Mutating a nanobody against a FeoA-like protein

The target is a ferrous iron transporter FeoA-like domain-containing protein, and the sequence shown may be one domain of it.

Target sequence: MTLANASANSTYIISSVQPTEAGMKDFLFTLGCYPGEKVTVISRLSGNHIINVKNARYSLDDRLAAAIHITSESAKSALDSALKVG

The site includes helical residues of the target, such as Met24 and Phe27, strand residues, such as Ile50 and Arg57 through Leu60, and the loop residues Gly23 and Asp61.

Starting nanobody: QVQLQESGGGLVQPGGSLRLSCAASGFTSDNYADSWVRQAPGEGREWVSYIIVKSGFKYYADSVKGRFTIARDNVKNTLYLLMDSLKSDDTAVYYCARSKGYFGAMALEGDPDVWGQGTQVTVSS

A model of the two together, with the target as the first chain:
Amino acid sequence: MTLANASANSTYIISSVQPTEAGMKDFLFTLGCYPGEKVTVISRLSGNHIINVKNARYSLDDRLAAAIHITSESAKSALDSALKVG
Amino acid sequence: QVQLQESGGGLVQPGGSLRLSCAASGFTSDNYADSWVRQAPGEGREWVSYIIVKSGFKYYADSVKGRFTIARDNVKNTLYLLMDSLKSDDTAVYYCARSKGYFGAMALEGDPDVWGQGTQVTVSS
């Protein structure tokens, strides 16, 4: 599941960033889009995904949104519990 | 290179109205957001309203919702803020600002690429 498919007015946890171009991952990291960070989808509007991450608001195009893989906050809690000493 | 120039500020009584204008000059595209940001003495910046030009998405801060209207004239490359029912709390320097899209993203409440010089709005009884 990616931000491109996410529901508006919902908060998720970034699970991974899967870049499709050189520099895309580093760019998304400059916005604060790291694995483990919360991201809130404010709105989705024809090719624009309006999000909050680290108390900043951005519009992302479809390409960037599709690179950001997400999970629900509930699933993140279960995953964190499961990722004890490996 | 884009330059922004505000006008239309002034002194007005509570309950009054003003229209701010922000004329943009220089290179233009449709990949940007234009904003009105205000700052009162000793206060932080407040993003009052912004518009994403390409999509038409508009935002208003809760403090101004229902009283202020953002509009854009694409032919004149001019941004407007129509302010009605003004209160003393609206007293501030009002700046227009532009954030260009970069690599498929654009900041909506961050550090804009260009600021105008500001225009004073004073609401005083």

Numbering runs sequentially along each chain and follows no antibody scheme. All structures and effects described here come from computation, not from experiment. Each variant is made from, and compared with, the parent sequence, meaning the best design so far.

What happens on mutating the binder's Tyr50 to Arg? This CDR2 tyrosine hydrogen-bonds to target Arg57.

Result: Predicted affinity is far lower, and no reliable pose emerges. The mutation probably trades a hydrogen bond for repulsion between two positive charges.

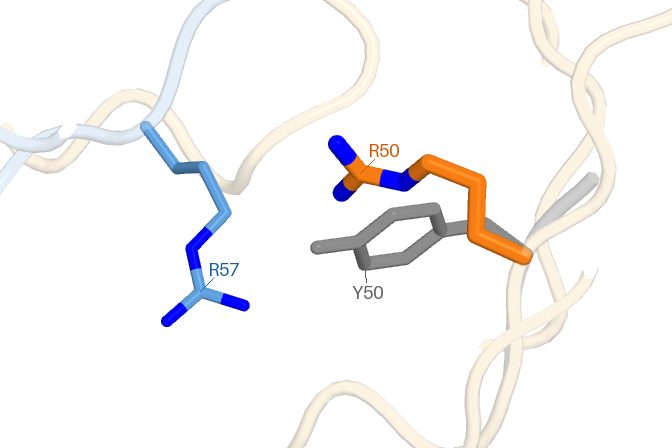
Tyr50 to Arg, laid onto the parent pose near target Arg57, with the old side chain gray, the new one orange and the target blue. Throughout, dashed lines are the polar contacts of just the one model drawn; the text counts only contacts that most of the models share.

How do Tyr59 to Ile and Ala105 to Asn fare together? Binder Tyr59, in CDR2, grazes target Arg57, while Ala105, in CDR3, rests on target Phe27.

Result: The pair brings a large predicted loss and leaves the binder's placement uncertain. Neither mutation can be blamed separately.

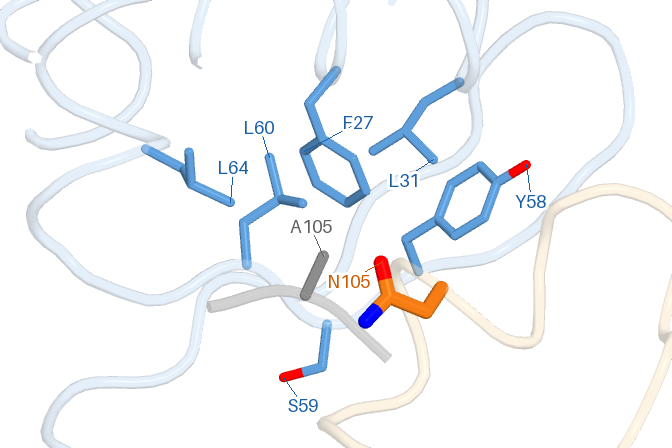
Ala105 to Asn, overlaid on the parent pose near target Phe27, Leu31 and Leu60.

What does Ala105 to Tyr do alone? It puts an aromatic ring where the binder's methyl group meets target Phe27.

Result: Predicted affinity is much lower. There is no dependable structure to inspect, but the space beside Phe27 may be too small for a ring.

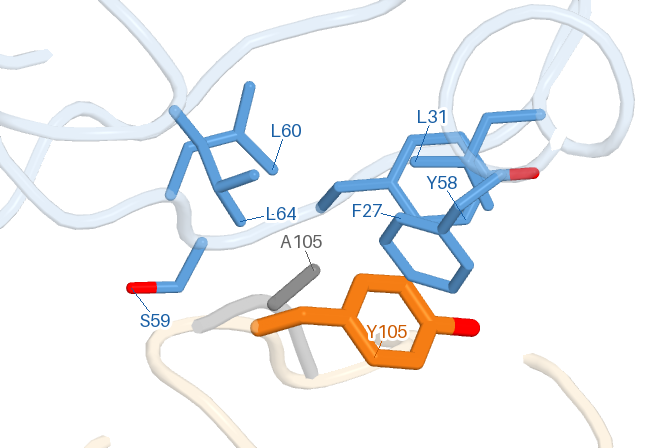
Ala105 to Tyr, with target Phe27, Leu31, Tyr58 and Leu60.

What about Ser55 to Lys with Ala105 to Val? The binder's CDR2 serine lies against target Leu45, and the alanine against target Phe27.

Result: There is a predicted loss, with no settled pose. Valine may crowd Phe27, although the lysine could also be responsible.

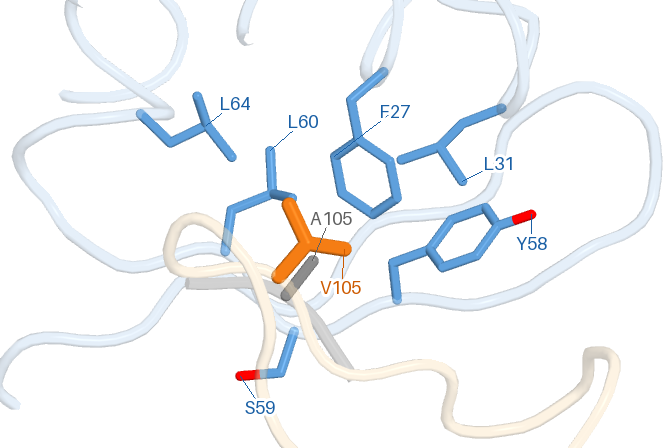
Ala105 to Val, with target Phe27, Leu31, Leu60 and Leu64.

How does the binder respond to Leu108 to Val? This CDR3 leucine touches target Ile50, Arg57, Tyr58 and Ser59, and its backbone hydrogen-bonds to that of Arg57.

Result: The predicted loss is large, and the complex cannot be modelled with confidence. Valine is also hydrophobic, but is probably too short to cover the same strand surface.

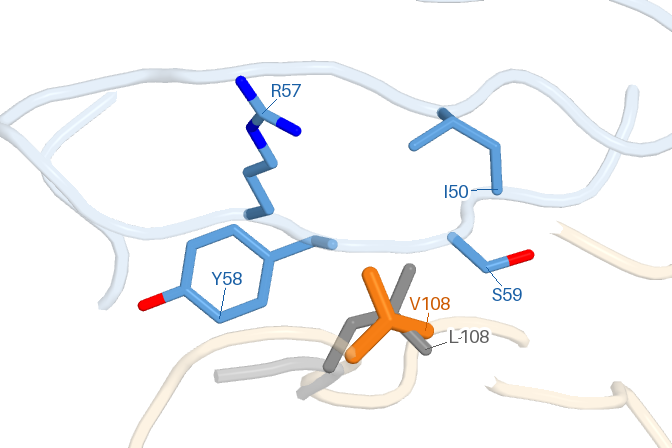
Leu108 to Val, with target Ile50, Arg57, Tyr58 and Ser59.

What follows from Tyr59 to Ser? The binder's tyrosine makes only glancing contact with target Arg57.

Result: Predicted affinity is far lower, and the pose is unresolved. So light a contact does not explain the size of the effect.

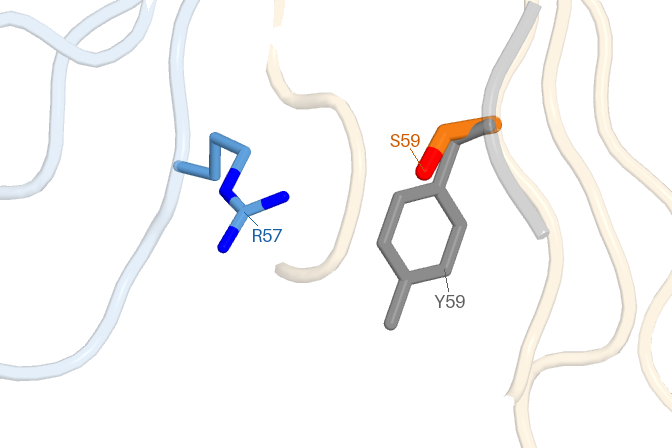
Tyr59 to Ser, with target Arg57.

What is the effect of Gly104 to Glu? This glycine in the binder's CDR3 shares a backbone hydrogen bond with target Asp61.

Result: A large predicted loss follows, without a trustworthy pose. Glutamate may be repelled by Asp61, or the loop may need a backbone shape that only glycine adopts easily.

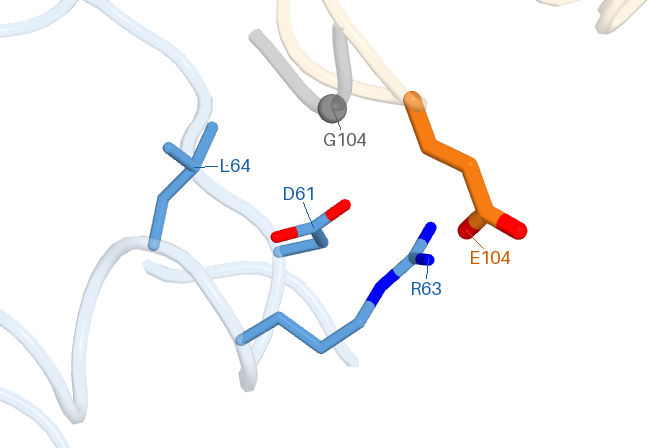
Gly104 to Glu, with target Asp61, Arg63 and Leu64.

How does Met106 to Phe compare? The binder's methionine is hydrogen-bonded, backbone to backbone, with target Ser59.

Result: This variant has much lower predicted affinity and no clear placement. A rigid, bulky ring could keep the two backbones from pairing.

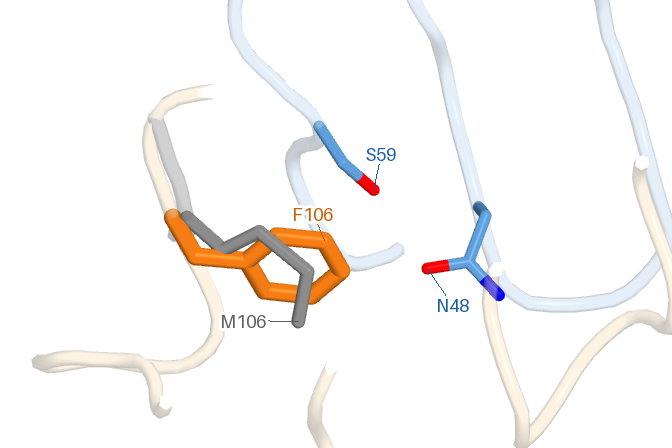
Met106 to Phe, with target Asn48 and Ser59.

What comes of Ile52 to Phe, in the binder's CDR2? The isoleucine only brushes target Ile50 and Ser59.

Result: It gives a large predicted loss and an uncertain complex. The contacts offer little explanation, though the ring might crowd neighboring binder residues.

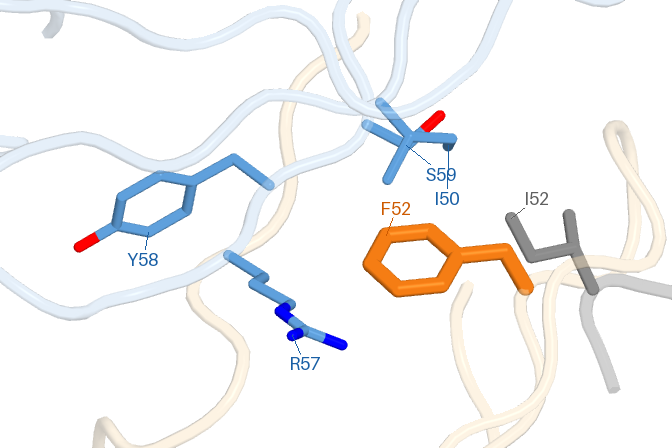
Ile52 to Phe, with target Ile50, Arg57, Tyr58 and Ser59.

What does Tyr102 to Pro do? The binder's CDR3 tyrosine leans on target Phe27.

Result: Predicted affinity is lower, and no firm pose is found. Proline removes the aromatic ring and restricts the backbone, and either change could matter.

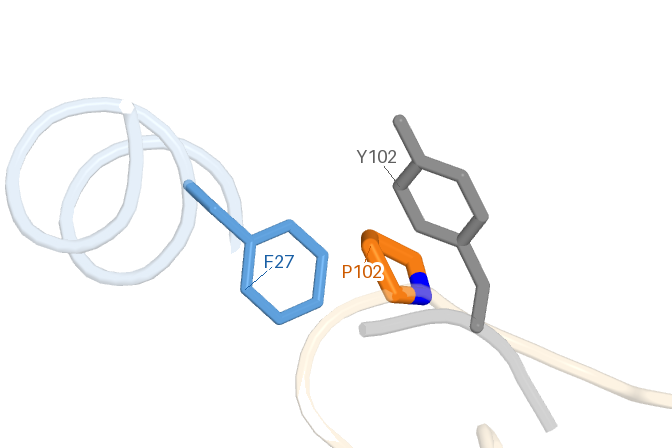
Tyr102 to Pro, with target Phe27.

What if Phe103 to Gly is combined with Ala107 to Phe? In CDR3, the binder's Phe103 covers target Gly23, Met24 and Phe27, and its Ala107 sits against target Tyr58.

Result: The combination shows a large predicted loss and cannot be placed reliably. Lost packing at 103 and crowding at 107 are both plausible, but are not separated here.

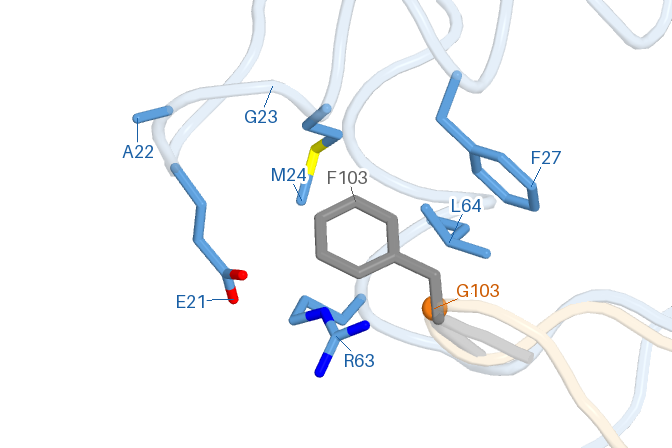
Phe103 to Gly, with target Gly23, Met24 and Phe27.

How does Ile52 to Asn fare? A polar side chain replaces the binder isoleucine that lightly touches target Ile50 and Ser59.

Result: Predicted affinity is far lower, with the pose in doubt. Since a larger residue and a polar one both bring predicted losses, isoleucine may help support the binder's own loops.

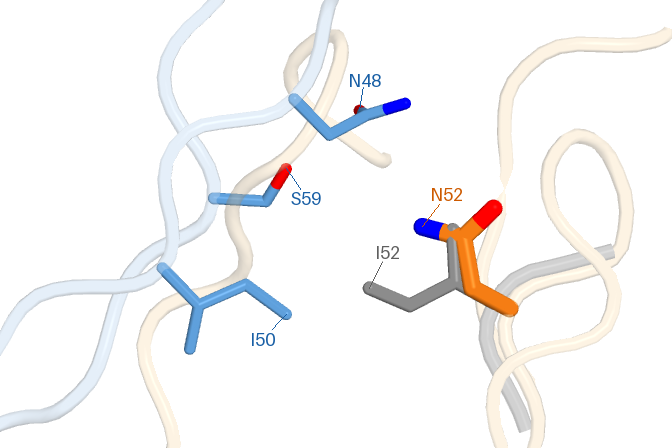
Ile52 to Asn, laid onto the parent pose near target Asn48, Ile50 and Ser59.

What happens with Gly104 to Ile plus Met106 to Glu? These binder positions form backbone hydrogen bonds with target Asp61 and Ser59, respectively.

Result: The predicted loss is large, and no convincing arrangement appears. This fits a need for glycine at 104, though the glutamate may contribute.

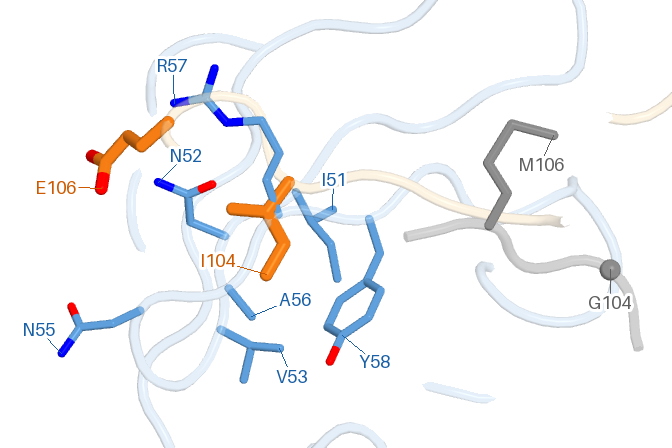
Gly104 to Ile and Met106 to Glu, overlaid on the parent pose, with target residues including Ala56, Arg57 and Tyr58.

What about Phe103 to Val alone? The binder's ring contacts target Gly23, Met24 and Phe27.

Result: Predicted affinity is much lower, and the binding geometry is unclear. Valine probably lacks the reach to span this patch.

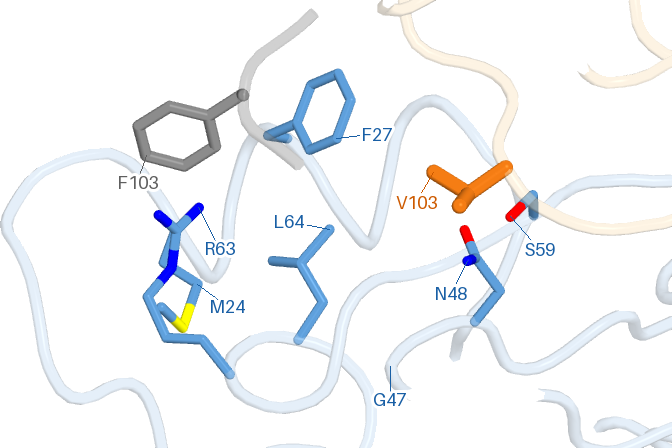
Phe103 to Val, laid onto the parent pose, with target Met24, Phe27 and Arg63.

How does Tyr59 to Asn turn out? It puts a small amide in place of the binder ring that skims target Arg57.

Result: There is a large predicted loss, again with no secure pose. Together with the serine variant, this suggests a structural role for the tyrosine that its target contact does not reveal.

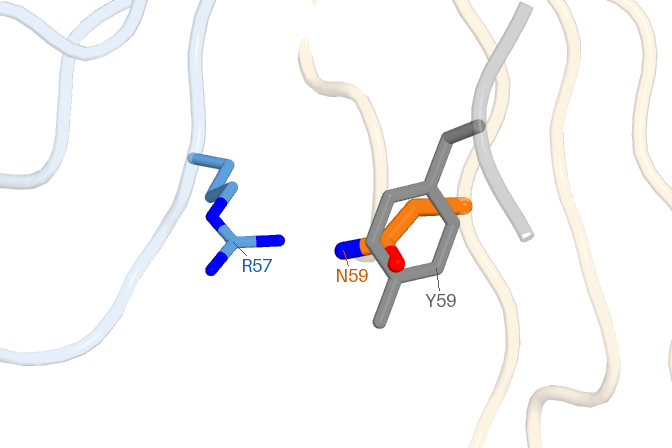
Tyr59 to Asn, with target Arg57.

What is the effect of Phe103 to Arg? A charged side chain replaces the binder ring lying on target Gly23, Met24 and Phe27.

Result: Predicted affinity is higher, and this variant replaces the starting nanobody as the parent sequence. Arg103 gives up the Met24 contact but still lies against Phe27. It hydrogen-bonds to the backbone of Gly23, and its own backbone bonds to target Arg63. Arginine likely suits the spot because it is long enough to keep some packing while adding a polar tip.

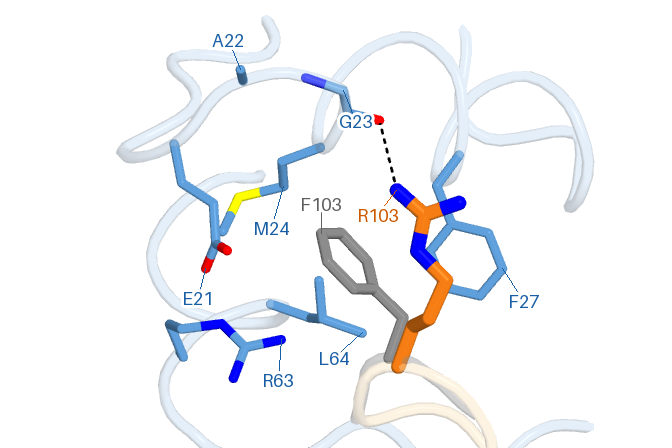
Phe103 to Arg, with target Gly23, Met24, Phe27 and Arg63.

What does Met106 to Ile do in this parent sequence? The binder's methionine pairs through its backbone with target Ser59.

Result: The mutation yields a predicted gain and is carried forward with Arg103. Ile106 keeps the backbone bond and also packs against Ser59. Its compact, beta-branched side chain may favor an extended backbone and fit where phenylalanine seemingly cannot.

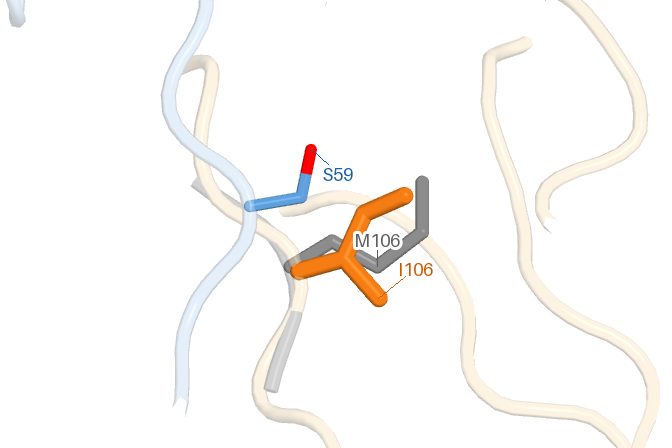
Met106 to Ile, with target Ser59.

How do Lys58 to Ile and Gly101 to Glu fare together? Neither binder residue, in CDR2 and CDR3 respectively, touches the target consistently.

Result: Predicted affinity is higher, and both mutations join the parent sequence. The new residues make no lasting target contact either, so contacts do not explain the gain, and neither can be credited alone.

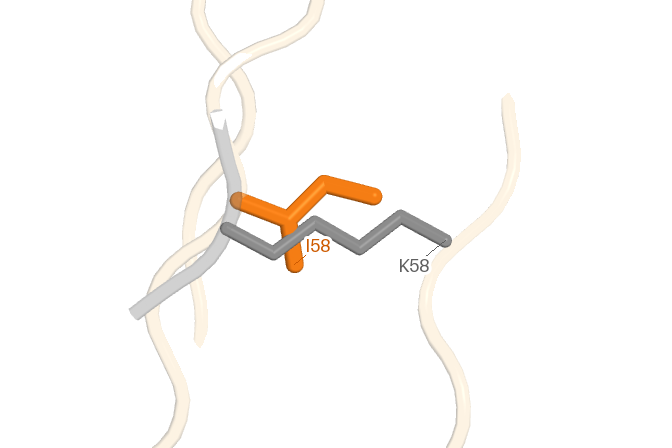
Lys58 to Ile, with no target residue near enough to draw.

The best design overall carries Lys58 to Ile, Gly101 to Glu, Phe103 to Arg and Met106 to Ile. Its predicted affinity is far higher than that of the starting nanobody, and its interface is modelled with confidence.

Final sequence: QVQLQESGGGLVQPGGSLRLSCAASGFTSDNYADSWVRQAPGEGREWVSYIIVKSGFIYYADSVKGRFTIARDNVKNTLYLLMDSLKSDDTAVYYCARSKEYRGAIALEGDPDVWGQGTQVTVSS

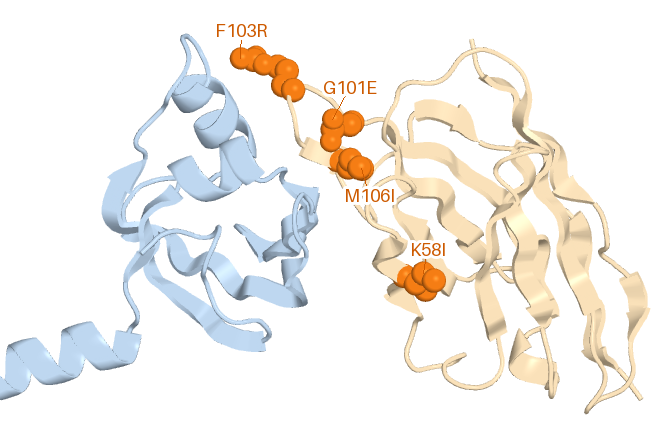
The whole final complex, with the target pale blue, the binder pale orange and the side chains that differ from the start as orange spheres.

Against this target, the predictions favor a CDR3 that pairs backbone to backbone with the site, joining binder Gly104, Ile106 and Leu108 to target Asp61, Ser59 and Arg57. They prefer glycine at 104, isoleucine over methionine at 106, and the reach of leucine at 108. Around target Phe27, they favor tyrosine at binder position 102, a long, hydrogen-bonding arginine at 103 and a small alanine at 105.

Target Arg57 takes a hydrogen bond from binder Tyr50 and a salt bridge from binder Glu109. In the final model, binder Ala107 meets target Tyr58, binder Ser55 hydrogen-bonds to target Asn48, and binder Phe57 covers target Ser43, Leu45 and Ile50. Of these five binder residues, only Tyr50 is tested alone.

The predictions argue against placing like charges beside target Arg57 or Asp61, and, in the binder, against rings at 105 or 106, short side chains at 103 or 108, and proline at 102. They also favor keeping binder Ile52 and Tyr59 and adopting Ile58 with Glu101, even though these residues make little or no contact with the target.